The target is a cyclophilin TM1367-like domain-containing protein from an unclassified member of the Nitrososphaerota, and the sequence used may represent a single domain. Its binding site consists of strands and neighboring loops, against which an 83-residue minibinder lays its first and third helices.

Target sequence: MSAGSVSKVDLVLSLKGKALLNLELKRHLAPKTVGVIIRSLPLEGNAHMMGVSIAFMDTNLNAGGEKLRTQFKKGDVGFMASNSSICFFFEDVSAAKSMTLIGKITSNLDAVKEVKPGDIFSIIQAGT

Starting binder: SSNPLPGETEAEARRQMRQLRTLMRLIIEVMENIIKEKGLEKSERAKRIFRKYTRQLEEAFDQNGGISTLIKIQNAFIAEINQ

The two are predicted to dock like this:
Amino acid sequence: MSAGSVSKVDLVLSLKGKALLNLELKRHLAPKTVGVIIRSLPLEGNAHMMGVSIAFMDTNLNAGGEKLRTQFKKGDVGFMASNSSICFFFEDVSAAKSMTLIGKITSNLDAVKEVKPGDIFSIIQAGT
Amino acid sequence: SSNPLPGETEAEARRQMRQLRTLMRLIIEVMENIIKEKGLEKSERAKRIFRKYTRQLEEAFDQNGGISTLIKIQNAFIAEINQ
């Protein structure tokens, strides 16, 4: 069998009622974590801001850290294993807590900078 | 290995089209919500912009446009409605 696995997975991040964004996960960055996320789609969770630089989404995912780092670039997507959250970076950041890099938002980030109490993120598989 | 059966390829294509239609509907809901939150339901400019971008979404969907194309159209709406 010569069929390879897809290393990039195109998804949609929805800040419900406010914006949809193109989300690209990369299996080679974190095969176990990305695998857990893909198997759990669609995902929905409360949306939060951590300061002005990071939005994050609560999940109930059970995944440990993979290739942890603290340096992230604008547009990066991370997974914080300690509280099972998916994090979206609006700026280059040295994060206080190490996280798994899992992918990137490849569309305009401005809509997700205005997360407010009660907002919901969801992640949807939208085909290849 | 063998070629997929015709029905299998068609069923996969239909599933992908249903998913894209759902995303188009979600984007239209985003556009409607923005107009409502800004109090622009009776604005003729906002009605014109809304129809312009819903037409672009439908055209992109009819031409088998991808997810990225639909999201670009949403973002153009957001930029124009905020001017």
């Amino acid at each position: 069998m010569s069929a390879g696995s897809v290393s990039k997975v195109d998804l949609v991040l929805s800040l419900k009622g406010k914006a949809l964004l193109n989300l690209e996960l990369k299996r080679h960055l974190a095969p176990k974590t990305v695998g857990v996320i893909i198997r759990s789609l669609p995902l929905e969770g409360n949306a939060h801001m951590m300061g002005v630089s990071i939005a994050f989404m609560d999940t109930n995912l059970n995944a440990g850290g993979e290739k942890l780092r603290t340096q992230f670039k604008k547009g990066d997507v991370g997974f914080m294993a300690s509280n099972s959250s998916i994090c979206f970076f609006f700026e280059d950041v040295s994060a206080a807590k190490s996280m798994t890099l899992i992918g990137k938002i490849t569309s305009n980030l401005d809509a997700v900078k205005e997360v407010k109490p009660g907002d919901i993120f969801s992640i949807i598989q939208a085909g290849t | 290995s063998s070629n997929p059966l015709p029905g299998e390829t068609e069923a996969e294509a239909r599933r992908q089209m249903r998913q894209l239609r759902t995303l188009m509907r979600l984007i239209i809901e985003v556009m409607e919500n923005i107009i409502k939150e800004k109090g622009l339901e009776k604005s003729e400019r906002a009605k014109r912009i809304f129809r312009k971008y819903t037409r672009q979404l439908e055209e992109a969907f009819d031409q088998n446009g991808g997810i990225s194309t639909l999201i670009k159209i949403q973002n153009a709406f957001i930029a124009e409605i905020n001017q």

All structures and binding changes described here are a computational model's predictions, not experimental observations.

In binder helix 1, Leu23, Leu26 and Ile27 gather around target Leu20, while Val30 covers target Gly17, Lys18 and Ala19. Binder Gln19 and Asn33 form hydrogen bonds to the target backbone at Gly127 and Gly17, respectively. Helix 3 contributes Ile67, Ile71 and Gln74. Each mutant is built from, and compared with, the working design: the best binder so far.

## Mutant 1: Asn33His/Ile67Tyr

With Asn33His/Ile67Tyr, the binder is predicted to grip the target worse. The swaps remove the amide that bonds to target Gly17 and put a large ring where isoleucine meets target Val12 and Ala126. The mutant cannot be placed reliably, and neither swap can be blamed alone.

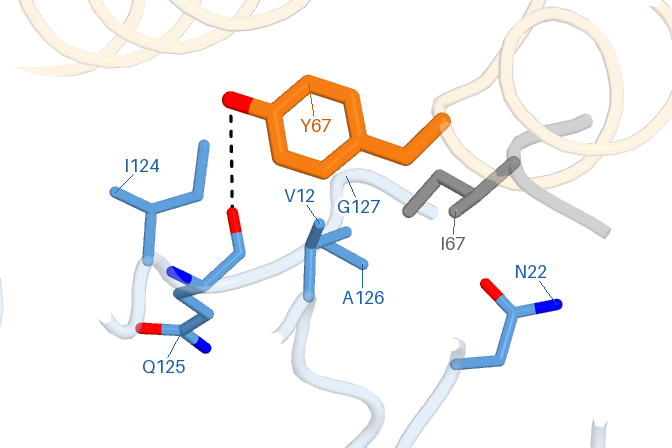
Ile67Tyr, with the old side chain gray, the new one orange, and target Val12, Asn22 and Ile124 through Gly127 blue. Here and below, any dashes link polar atoms that lie close in one sampled model; the text counts only contacts that most of the models share.

## Mutant 2: Gln74Ile

Predicted binding after Gln74Ile is worse than that of the working design. Binder Gln74 rests against target Leu20 and hydrogen-bonds to its backbone. An isoleucine side chain cannot form that bond, a plausible reason for the loss, although the mutant's own contacts are uncertain.

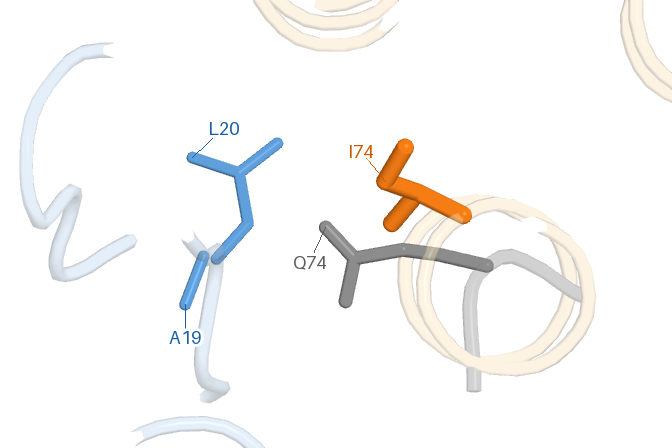
Gln74Ile beside target Ala19 and Leu20.

## Mutant 3: Leu26Phe

Leu26Phe is expected to be detrimental to binding. Binder Leu26 belongs to the hydrophobic cluster around target Leu20. Phenylalanine is also nonpolar, but its broad, rigid ring may fit poorly there; no dependable structure is available to check this.

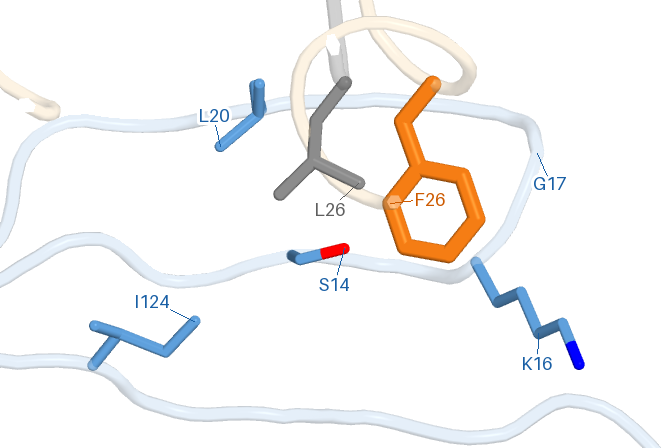
Leu26Phe with target Ser14, Lys16, Gly17, Leu20 and Ile124.

## Mutant 4: Ile71Trp/Gln74Met

For Ile71Trp/Gln74Met, computed affinity decreases. Binder Ile71 lies across target Leu20, Leu21 and Asn22, where tryptophan may be too bulky, and methionine lacks the amide with which binder Gln74 bonds to the target backbone. Either swap could be responsible, and the mutant's position on the target is unresolved.

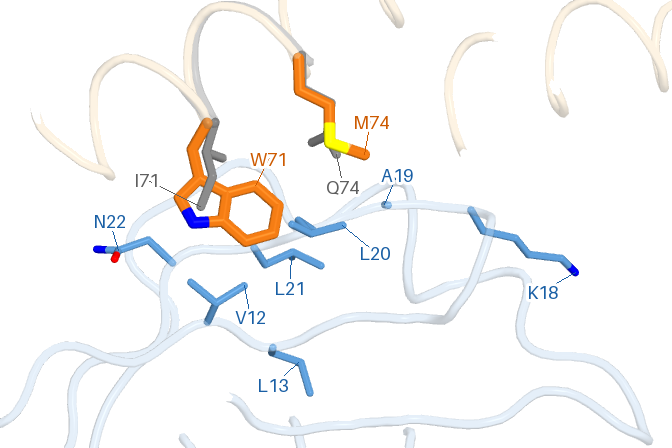
Ile71Trp/Gln74Met laid onto the earlier design's pose, with target Val12, Leu13 and Lys18 through Asn22.

## Mutant 5: Ile71Val

The binder carrying Ile71Val underperforms the working design in predicted binding. Valine keeps isoleucine's branching but is one carbon smaller, so it may cover target Leu20, Leu21 and Asn22 less fully. This inference rests on the old contacts, since the new complex is not reliably modelled.

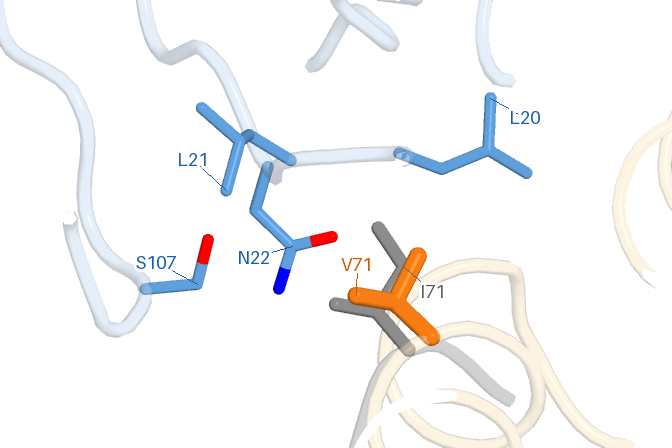
Ile71Val near target Leu20, Leu21, Asn22 and Ser107.

## Mutant 6: Gln74Tyr

With Gln74Tyr, the modelled grip on the target weakens. No trustworthy arrangement emerges, but tyrosine's hydroxyl, at the far end of a stiff ring, is probably ill placed to reproduce glutamine's bond to the backbone of target Leu20. The starting binder remains the working design.

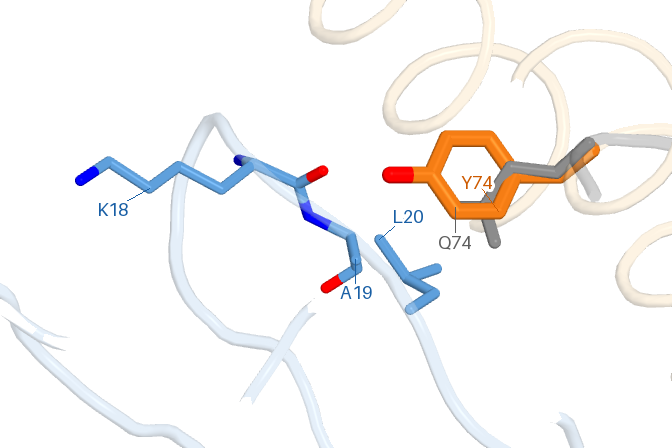
Gln74Tyr superimposed on the earlier design's pose, beside target Lys18, Ala19 and Leu20.

## Mutant 7: Ile67Ser

Predicted binding after Ile67Ser is far better than that of the working design. Isoleucine touches target Val12 and Ala126; serine keeps the Ala126 contact, and its backbone hydrogen-bonds to that of target Gly127. The binder's own Leu20 also gains contact with target Gly127.

Because the new bond joins two backbones, serine's advantage probably lies in its small size, which may let the target's C-terminal tail settle closer. This mutant becomes the working design.

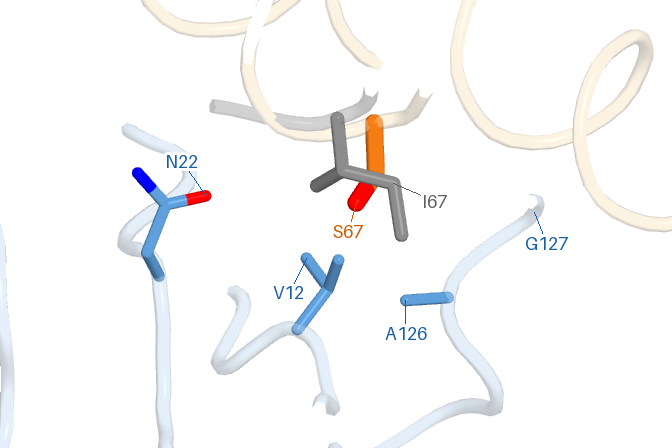
Ile67Ser among target Val12, Asn22, Ala126 and Gly127.

## Mutant 8: Leu26Phe/Asn33Glu

Leu26Phe/Asn33Glu is expected to be highly detrimental to binding. The ring beside target Leu20 is already unfavorable alone in mutant 3, and glutamate cannot donate a hydrogen bond as asparagine may to target Gly17. The bound geometry is uncertain, as is each swap's share of the loss.

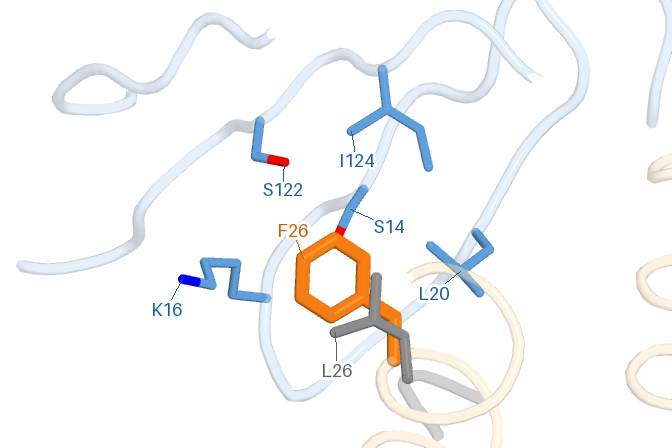
Leu26Phe alongside target Ser14, Lys16, Leu20, Ser122 and Ile124.

## Mutant 9: Gln16Arg/Gln19Glu

For Gln16Arg/Gln19Glu, computed affinity increases. In helix 1, binder Gln16 only grazes target Met1, Gly127 and Thr128, whereas the longer arginine lies against the latter two. Its positive charge may also suit the end of the target chain. Binder Gln19, which by now rests on target Gln125, passes that contact on to glutamate. The effects cannot be separated, and both swaps are carried forward.

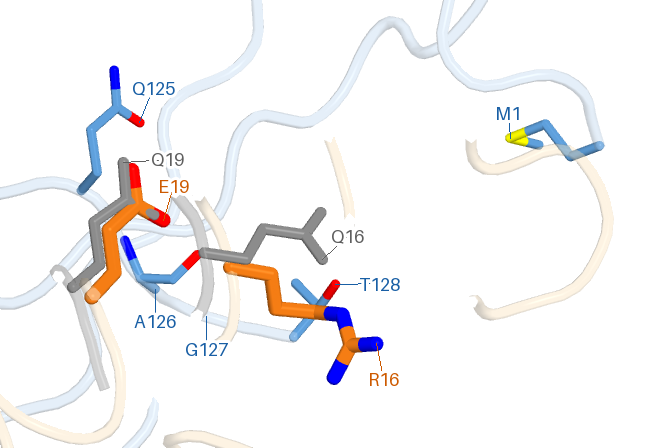
Gln16Arg/Gln19Glu with target Met1 and Gln125 through Thr128.

## Mutant 10: Glu19Arg/Gln74Leu

The binder carrying Glu19Arg/Gln74Leu falls far short of the working design in predicted binding. Arginine keeps the contact with target Gln125 and adds a hydrogen bond to it. Leucine still touches target Leu20 but forfeits the backbone bond, and binder Val30 loses target Ala19. The missing bond fits the earlier results at position 74, though the charge reversal at position 19 may contribute.

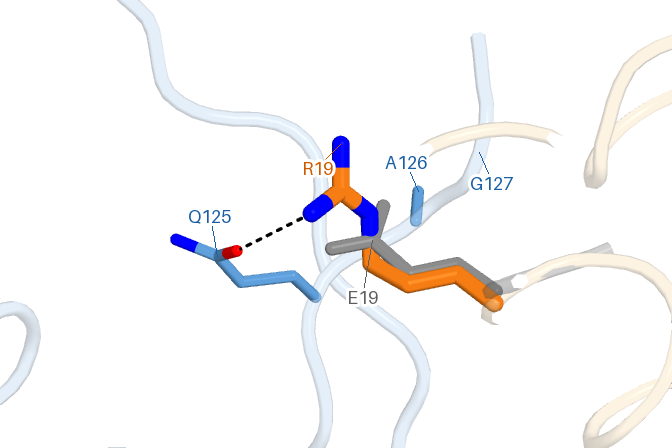
Glu19Arg beside target Gln125, Ala126 and Gly127.

## Mutant 11: Glu19Asp/Ser68Lys

With Glu19Asp/Ser68Lys, the binder is predicted to grip the target better. The contacts offer little explanation. Aspartate trades glutamate's packing against target Gln125 for a light touch along the tail. In helix 3, serine brushes target Asn22, and lysine merely brushes target Asp10 as well. Attraction between lysine and that aspartate is plausible, but neither swap is tested alone. Both enter the working design.

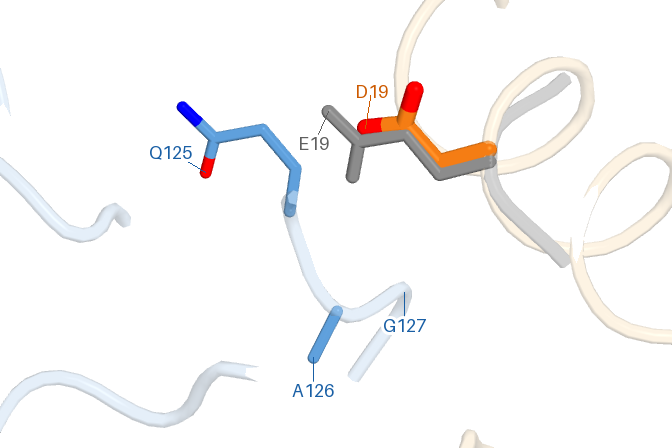
Glu19Asp near target Gln125, Ala126 and Gly127.

## Mutant 12: Ser67Met

Predicted binding after Ser67Met is far worse than that of the working design. Methionine reaches target Asp10, Leu11 and Val12 as well as Ala126, yet the backbone bond to target Gly127 disappears. Binder Leu20 also loses target Gly127, and binder Leu26 loses target Leu20. A larger side chain here seems to gain local packing at the expense of the wider fit.

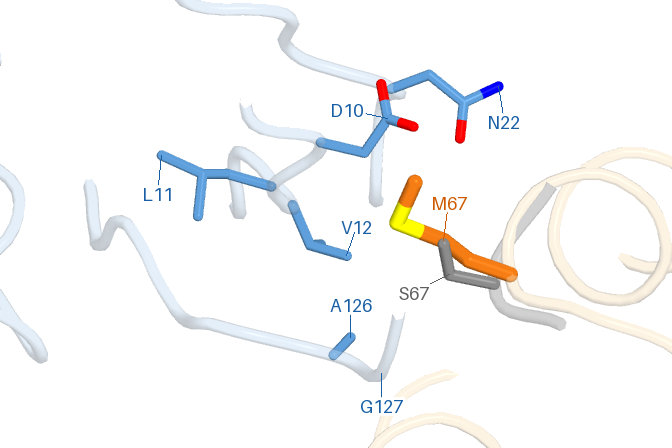
Ser67Met among target Asp10, Leu11, Val12, Asn22, Ala126 and Gly127.

## Mutant 13: Asn33Phe

Asn33Phe is expected to harm binding severely. The hydrogen bond to target Gly17 gives way to ring contacts along target Gly17 through Leu20, and the binder sits differently on the target. This suggests that asparagine's directional bond helps align helix 1 in a way that nonpolar contact does not.

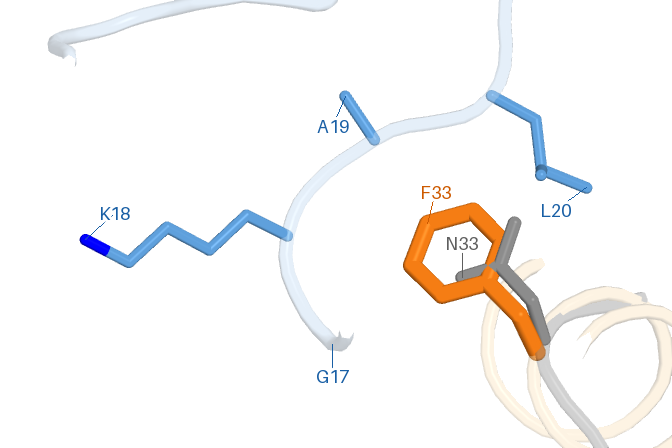
Asn33Phe, with the old binder laid onto the new pose, beside target Gly17 through Leu20.

## Mutant 14: Leu20Phe

For Leu20Phe on the binder, computed affinity roughly matches that of the working design. Leucine touches target Gly127, whereas phenylalanine finds no consistent partner. Binder Arg16 also loses target Gly127, and binder Leu23 exchanges target Leu20 for Ile124. The interface appears to tolerate this rearrangement, but leucine is retained.

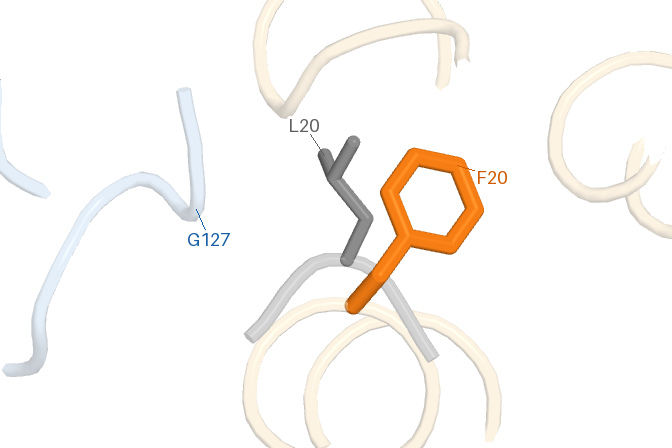
Binder Leu20Phe next to target Gly127.

## Mutant 15: Lys68Glu/Gln74Tyr

The binder carrying Lys68Glu/Gln74Tyr greatly underperforms the working design in predicted binding. Tyrosine meets target Leu20 without the backbone bond, while glutamate skims target Asn22 and may be repelled by target Asp10. Binder Leu23 and Val30 lose target Leu20 and Ala19, respectively, although binder Asp19 now rests on target Gln125 and Ala126. Gln74Tyr is unfavorable alone in mutant 6, so the cost of the charge reversal remains unknown.

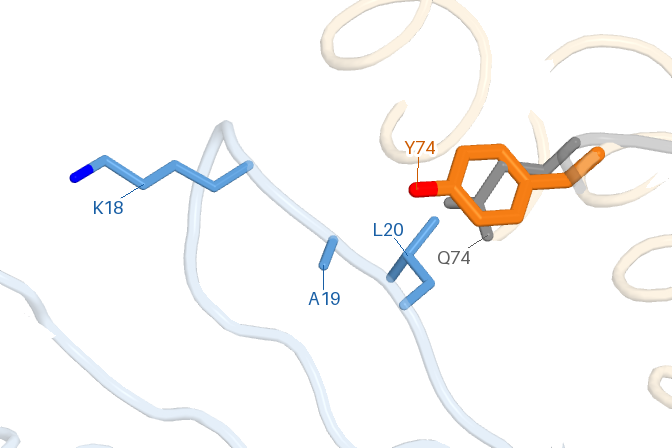
Gln74Tyr with target Lys18, Ala19 and Leu20.

## Mutant 16: Ile27Tyr

With Ile27Tyr, the modelled grip on the target is far worse. Binder Ile27 presses against target Leu20, and a large ring with a polar tip may crowd this aliphatic cluster. The explanation is tentative because the mutant has no well-defined placement.

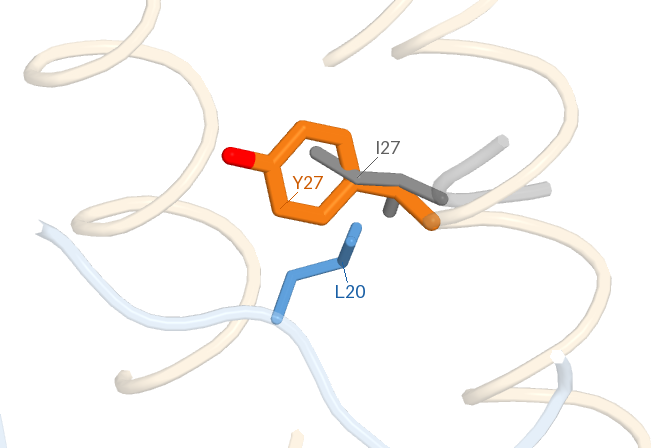
Ile27Tyr beside target Leu20.

## Mutant 17: Leu23Ile

Predicted binding after Leu23Ile is better than that of the working design. Isoleucine preserves leucine's contacts with target Val12 and Leu20 and adds target Ala126. The two side chains are isomers, so the gain probably comes from shape: branching nearer the backbone may help this helix 1 residue span the strands and the tail. The swap is kept.

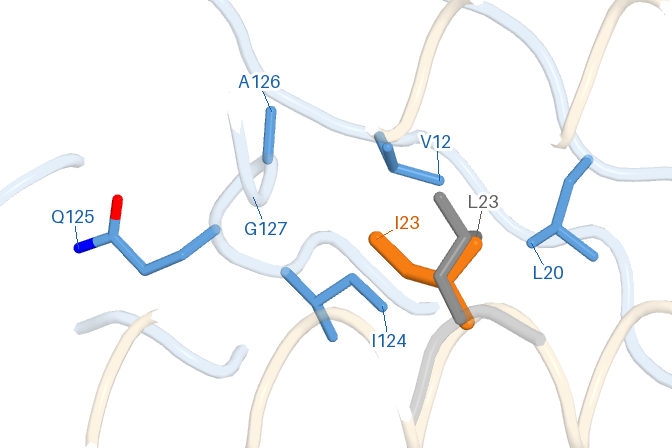
Leu23Ile among target Val12, Leu20 and Ile124 through Gly127.

## The best design and the target's preferences

The highest-ranked binder combines Gln16Arg/Gln19Asp/Leu23Ile/Ile67Ser/Ser68Lys and is predicted to bind far better than the starting design. Its interface is modelled with confidence. In this complex, binder Lys68 forms a salt bridge with target Asp10, binder Asp19 rests on target Gln125, and binder Ser67 touches target Ala126, though its earlier backbone bond is not evident.

Final binder: SSNPLPGETEAEARRRMRDLRTIMRLIIEVMENIIKEKGLEKSERAKRIFRKYTRQLEEAFDQNGGSKTLIKIQNAFIAEINQ

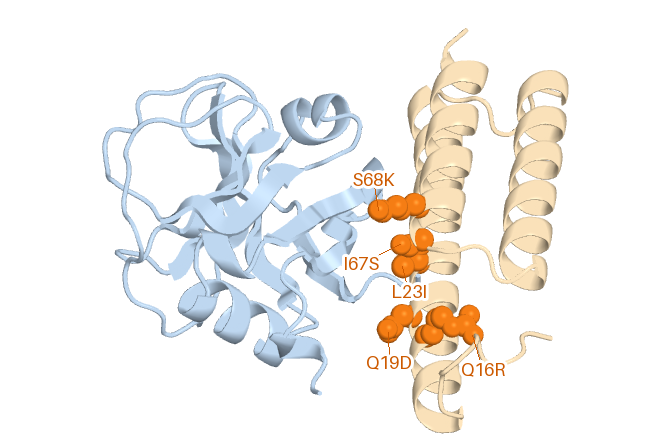
The whole final complex, with the target pale blue, the binder pale orange, and side chains that differ from the start as orange spheres.

The predictions favor an aliphatic cluster around target Leu20, built from binder Ile23, Leu26, Ile27 and Ile71, with Val30 alongside. They disfavor the aromatic rings tried at positions 26 and 27, and trimming position 71 to valine. Flanking this cluster, they favor the amides of binder Asn33 and Gln74, which hydrogen-bond to the target backbone at Gly17 and Leu20. Every mutant that replaces either ranks lower.

Near the target's tail, the predictions favor a small residue at binder position 67, where serine far outranks isoleucine and methionine. They also favor binder Arg16 against the tail, an acidic residue at 19 and Lys68 near target Asp10, although these preferences come only from paired swaps. Binder position 20 accepts either leucine or phenylalanine. Above all, the predictions argue against gaining side-chain bulk at the price of a hydrogen bond to the target's backbone.